# Side-chain changes in a minibinder against a DUF2750 domain-containing protein

Our target is a DUF2750 domain-containing protein from Gammaproteobacteria.

Here is its sequence: MLQDSATSQANYERFISRVLESGEVWGIQHEDGTWATSESNEYEDTVVYLFWSDKAYAQRQCKEEWNNSEPSKILLDSFIDNWLKGMHEDGHLVGPNWDAQLFGKEIEPIEIAEQLTNIHS

And here is the starting minibinder: MSATDRAREELYEHFSSEEDARIKREAAEVYAREGKEAAVDHLRANFGDGKEGPGARPLFESHVRVVARMVGDMDVLKEVDR

In silico complex, binder last:
Amino acid sequence: MLQDSATSQANYERFISRVLESGEVWGIQHEDGTWATSESNEYEDTVVYLFWSDKAYAQRQCKEEWNNSEPSKILLDSFIDNWLKGMHEDGHLVGPNWDAQLFGKEIEPIEIAEQLTNIHS
Amino acid sequence: MSATDRAREELYEHFSSEEDARIKREAAEVYAREGKEAAVDHLRANFGDGKEGPGARPLFESHVRVVARMVGDMDVLKEVDR
């Protein structure tokens, strides 16, 4: 099922606002210690790392093939300085607040870092 | 230059550090001379191995992955947990 661009944008904006408010980001960590990703719909051979603003949003994805995976918290400072920077180094994208069908925007790590540090072009 | 422009430049420099790039090129040279264990040890000596605090591990792993791609040997990644 395709998600329209207005919904994807709203989910992204809510990710930014809630993360700024809470200072926390949630990923999903699998039993083997790896983190939830998806393949990019926009670019070949590109990994999208998935993060949510709220634990409950991440928890909703822990079903079916991810049934044994769990939400895992990342503090905002570490998210910016280590996760976003590392994903930038790797050429990965970020999928913020993707819906229950795993649809959403694919965002460059540095663009999210600009938003989370309140830097606007 | 405004305060916003300075903040933006600082963020971009943090994300695209020339010193980080130099260290990774050095690690590739170490790989050629001394092999994958030595190359990853070079990265540890300069970046740490992710034990410095919460979340530092993903960045270290990314540096190692970049070097693995530079040298064309993905077995370099196996040295991360050594």

Every structure here is computed rather than measured, so take each effect on binding as a prediction.

## 1. A7T

We begin with A7T, which is predicted to bind more strongly than the starting design. Ala7, in a binder loop, rests against the target's Ile119. Threonine only grazes that residue, and binder Leu11 loses its contact with it. However, the binder's Ser2 and Ala3 gain hydrogen bonds to target Asp77, so the benefit may come from how the N-terminal tail settles. We keep Thr7.

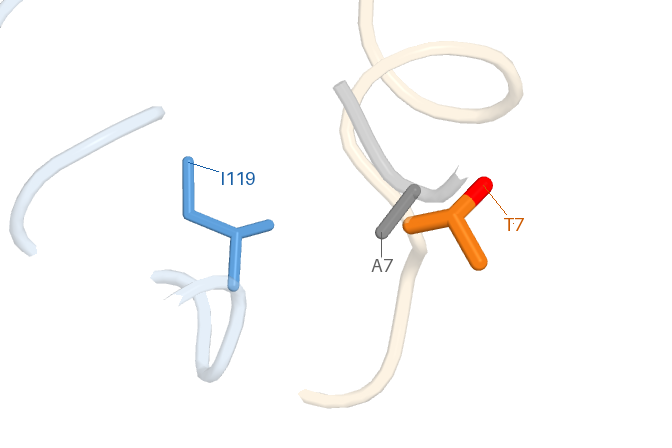
A7T beside target Ile119, with the old side chain in gray, the new one in orange and the target in blue. Dashes in these pictures mark polar contacts in a single prediction; the text goes by what most predictions agree on, which may be fewer bonds.

## 2. A56E

The predicted effect of A56E on binding is strongly negative. Ala56, in the binder's fourth helix, just brushes target Asn82, and with glutamate there the binder has no reliable placement. So light a contact does not explain so large a loss. Ala56 stays.

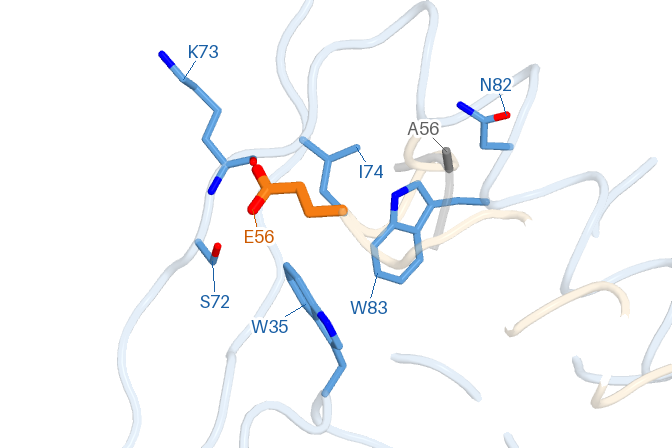
A56E laid onto the earlier pose, with target Trp35, Ser72, Lys73, Ile74, Asn82 and Trp83.

## 3. L59N

With L59N, we expect binding to fall far below that of the best design so far. Leu59, also in the binder's fourth helix, lies against target Asn82 and Lys85. The variant finds no convincing binding mode. Lysine has a long hydrocarbon stem beneath its charge, and a polar asparagine probably covers it poorly. We keep leucine.

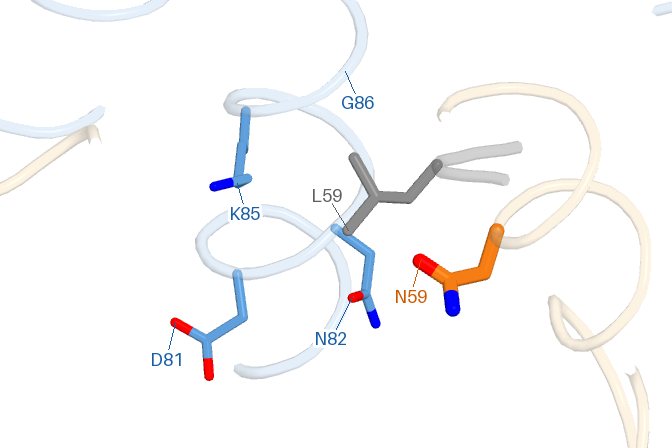
L59N overlaid on the earlier pose, near target Asp81, Asn82, Lys85 and Gly86.

## 4. D5P

Against the best design so far, D5P is predicted to be the weaker binder. Asp5, in the binder's N-terminal loop, makes only glancing contact with target Asn118, and with proline the docking becomes uncertain. Proline restricts the backbone and removes its amide hydrogen, which may disturb the tail. We set it aside.

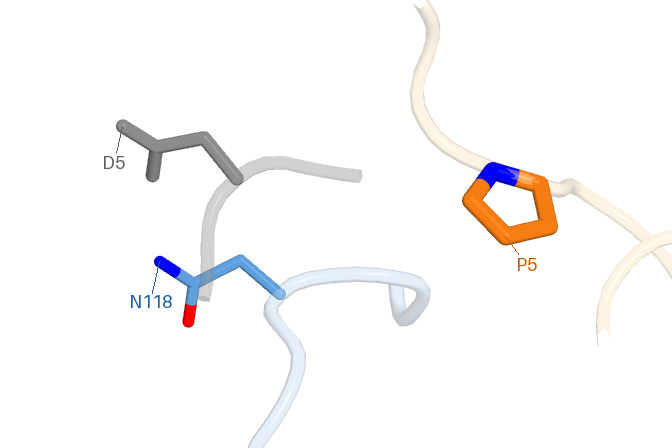
D5P placed on the earlier pose, beside target Asn118.

## 5. F15E

The computed effect of F15E is sharply negative. Phe15, in the binder's first helix, nestles among target Leu84, Lys85, His88, Ile110 and Ala113. Glutamate leaves us without a dependable complex, plausibly because it removes a broad ring and puts a charge into largely nonpolar surroundings. Phe15 remains.

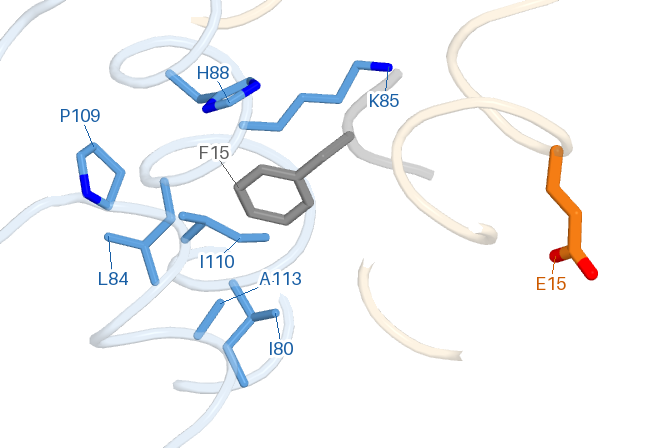
F15E on the earlier pose, among target residues including Leu84, Lys85, His88, Ile110 and Ala113.

## 6. L59V

With L59V, binding is expected to drop steeply relative to the best design so far. Valine is hydrophobic, yet the binder no longer docks convincingly. Being shorter, it may fail to reach target Asn82 and Lys85 as leucine does, and it is less comfortable in a helix. We stay with leucine.

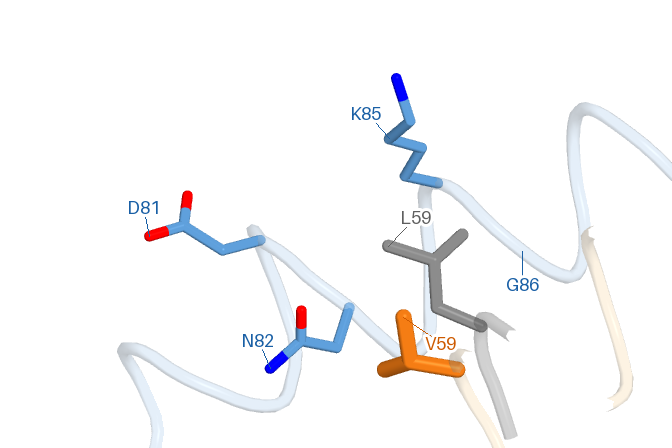
L59V superimposed on the earlier pose, with target Asp81, Asn82, Lys85 and Gly86.

## 7. F15V

Compared with the best design so far, F15V is modelled as a much weaker binder. The binder's ring spans the target patch from Leu84 to Ile110, whereas valine gives no trustworthy arrangement. This mutation adds no charge, so together with F15E it suggests that the site needs size and shape as well as nonpolar character. We retain phenylalanine.

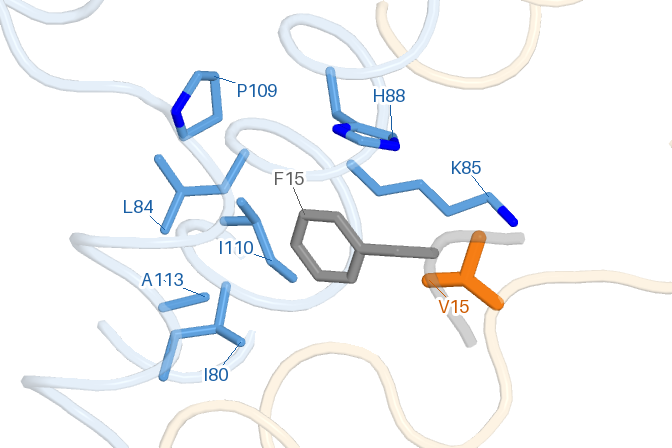
F15V on the earlier pose, with target residues including Leu84, His88, Pro109 and Ile110.

## 8. S16F

The predicted effect of S16F on binding is positive. In the best design so far, Ser16, in the loop after the binder's first helix, hardly reaches target His88. Phenylalanine lies against both His88 and Ile110 of the target, and binder Phe15 gains a backbone hydrogen bond to that histidine. The new ring seems to extend the nonpolar patch around Phe15. We carry Phe16 forward with Thr7.

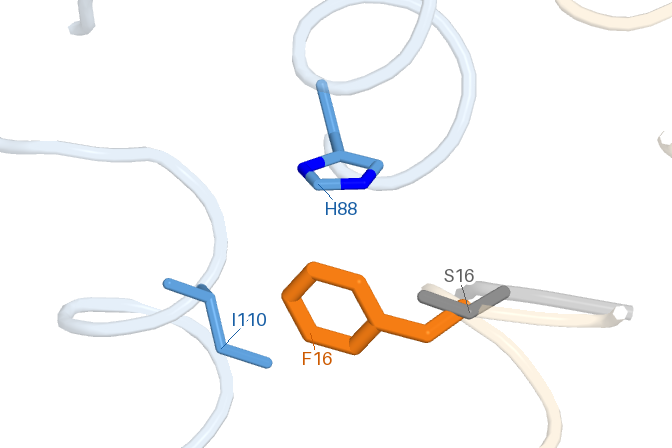
S16F with target His88 and Ile110.

## 9. L59I

Once we make L59I, binding is expected to decrease greatly from the best design so far. Leucine's fit against target Asn82 and Lys85 gives way to an uncertain placement. Isoleucine has the same volume but branches nearer the backbone, so shape appears to matter here. Leucine stays.

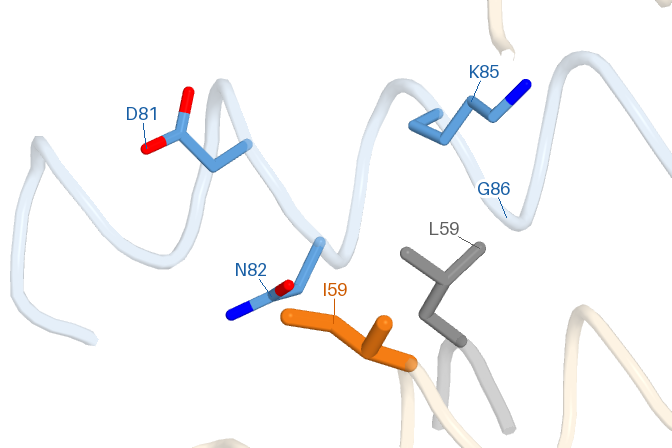
L59I laid onto the earlier pose, beside target Asp81, Asn82, Lys85 and Gly86.

## 10. L59G

Versus the best design so far, L59G is predicted to be far weaker. Glycine removes the side chain that meets target Asn82 and Lys85, and no well-defined complex emerges. Its flexibility may also loosen the binder's helix. We leave this mutation behind.

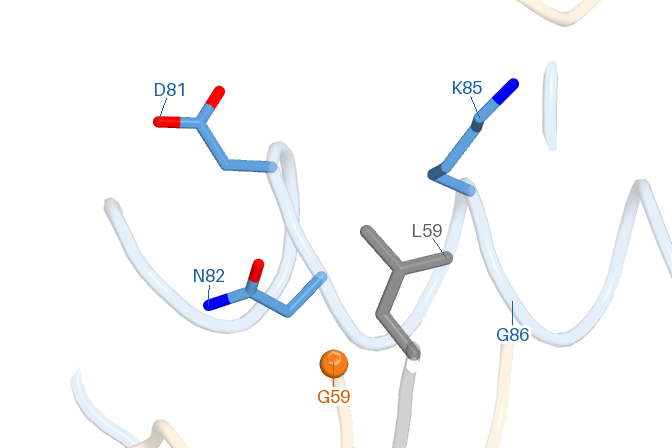
L59G on the earlier pose, facing target Asp81, Asn82, Lys85 and Gly86.

## 11. A56E

Now we see A56E in a binder carrying Phe16, and its predicted effect is about neutral. Alanine skims target Asn82, while glutamate skims both Ser78 and Asn82 without forming anything substantial. Recall that this mutation fares far worse in the second variant. The contacts do not explain the difference, but it warns us that an outcome may depend on the rest of the design. We keep Ala56.

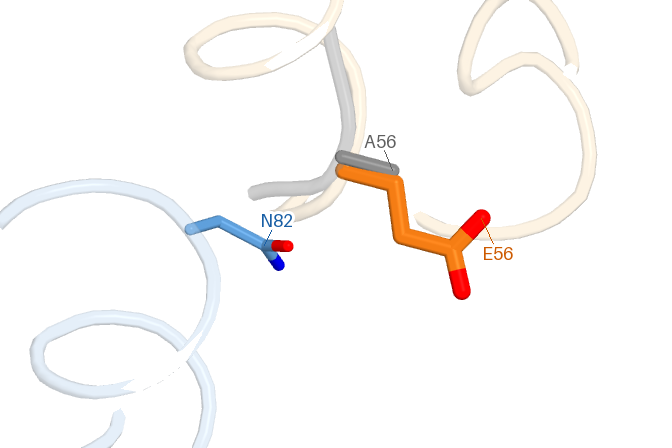
A56E next to target Asn82.

## 12. S62Q

With S62Q, we expect a large decrease in binding from the best design so far. Ser62, in the binder's fourth helix, sits against target Gly86, hydrogen bonding to its backbone and to target Asp90. The glutamine variant cannot be placed with confidence. Glutamine can form hydrogen bonds too, but it is probably too long for such a close approach. Serine remains.

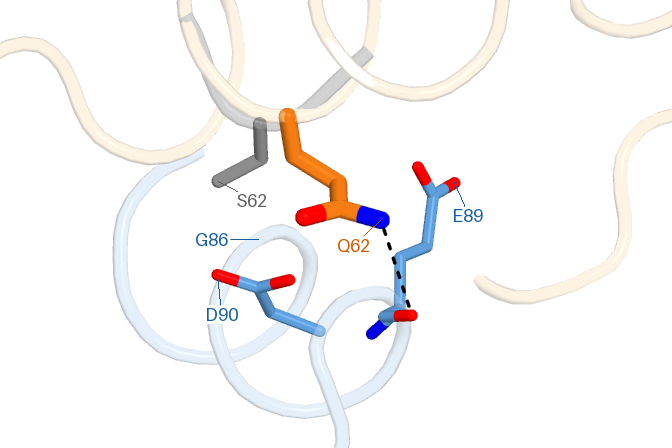
S62Q overlaid on the target site formed by Gly86, Glu89 and Asp90.

## 13. S2Y

Beside the best design so far, S2Y is predicted to be about an equally good binder. Ser2, in the binder's tail, hydrogen bonds to target Asp77, which tyrosine merely brushes. That particular bond therefore looks dispensable. With nothing gained, we keep serine.

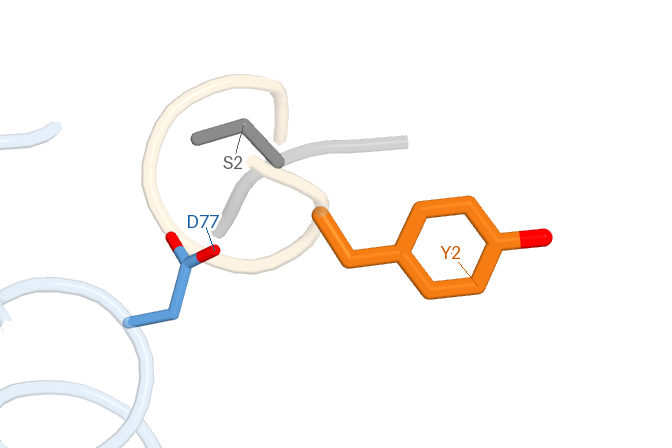
S2Y beside target Asp77.

## 14. L59F

The modelled effect of L59F on binding is strongly negative. Where leucine rests on target Asn82 and Lys85, phenylalanine yields no credible docking. The ring may be too bulky or too rigid. Smaller, polar and differently branched replacements also fare badly, which points to a close fit for leucine, and we retain it.

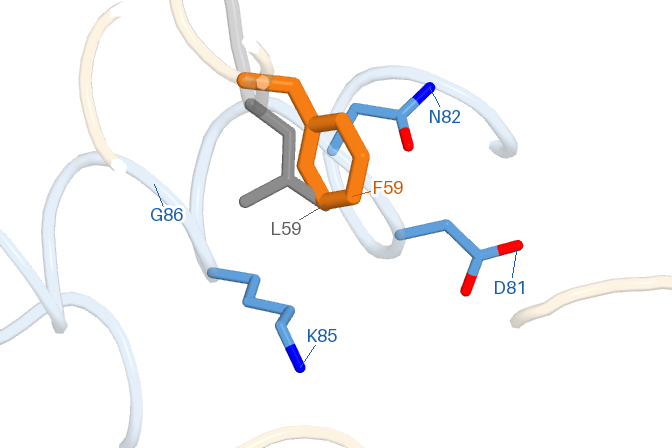
L59F with target Asp81, Asn82, Lys85 and Gly86.

## 15. P58F

With P58F, binding is expected to rise far above that of the best design so far. Pro58, in the binder's fourth helix, contacts target Trp83. Phenylalanine keeps that partner and also reaches target Tyr49, Gly86 and Met87. It probably fills an aromatic, nonpolar patch that proline leaves mostly uncovered.

The binder's tail changes too. Asp5 gains a hydrogen bond to target His120, while Arg6 pairs backbone to backbone with that histidine and leans on target Thr117. Binder Ala3 loses its backbone hydrogen bond to target Asp77. We carry Phe58 forward.

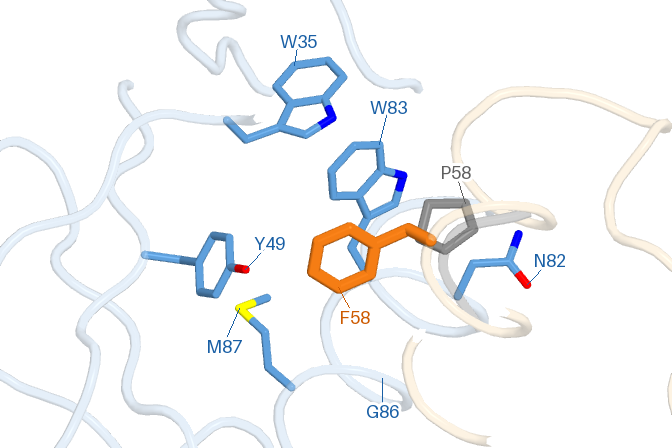
P58F among target Trp35, Tyr49, Asn82, Trp83, Gly86 and Met87.

## 16. D5N

Versus the best design so far, D5N is predicted to bind about equally well. At this binder loop position, aspartate and asparagine both hydrogen bond to target His120, so the negative charge seems unnecessary. Asp5 stays.

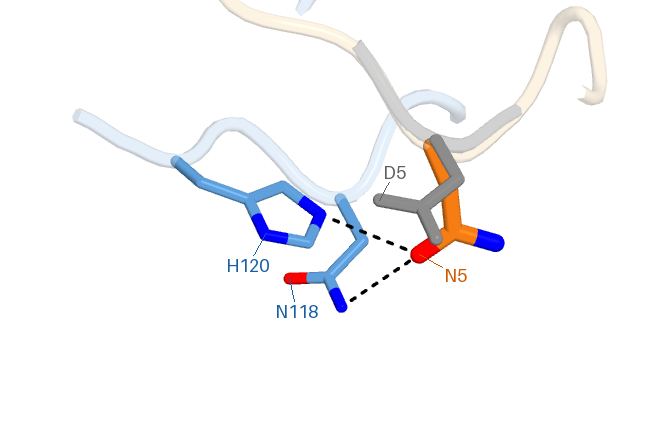
D5N with target Asn118 and His120.

## What this target wants from a binder

The best design overall carries A7T, S16F and P58F. It has a confidently modelled interface and is predicted to bind far better than the start.

Here is its sequence: MSATDRTREELYEHFFSEEDARIKREAAEVYAREGKEAAVDHLRANFGDGKEGPGARFLFESHVRVVARMVGDMDVLKEVDR

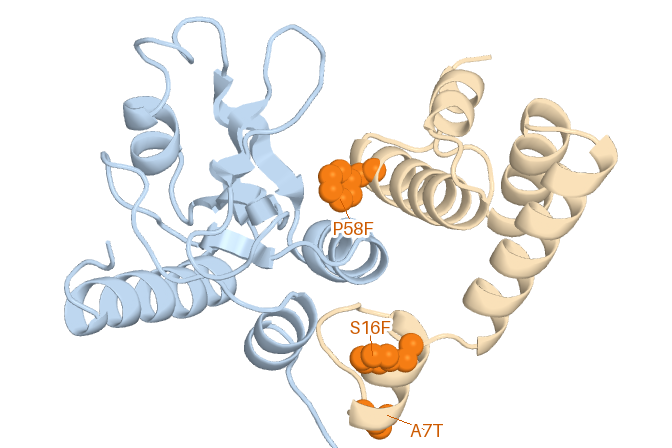
The final complex, with the target in pale blue, the binder in pale orange and the side chains that differ from the start as orange spheres.

So what do the predictions favor? They favor aromatic side chains on two target patches. The binder's Phe15 and Phe16 cover the region around target His88 and Ile110, with binder Leu11 and Tyr12 alongside. Binder Phe58 covers target Tyr49, Trp83 and Met87. Nearby, fit seems to matter more than bulk: binder position 59 wants leucine against target Asn82 and Lys85, and position 62 prefers a small hydrogen-bonding serine against target Gly86.

Salt bridges surround these contacts, though no variant tests them directly. The binder's Arg6, Arg8 and Lys24 meet target Asp81, Glu114 and Glu89, respectively. Its Arg65 and Arg69 meet target Asp90, and its Asp20 meets target Lys85. The binder's tail does better with threonine than alanine at position 7, and tolerates tyrosine at 2 or asparagine at 5.

Finally, the predictions argue against shrinking or charging the binder's Phe15, replacing Leu59 even with a close relative, lengthening Ser62, or putting proline at position 5. Glutamate at 56 is neutral at best, so alanine is the safer choice there.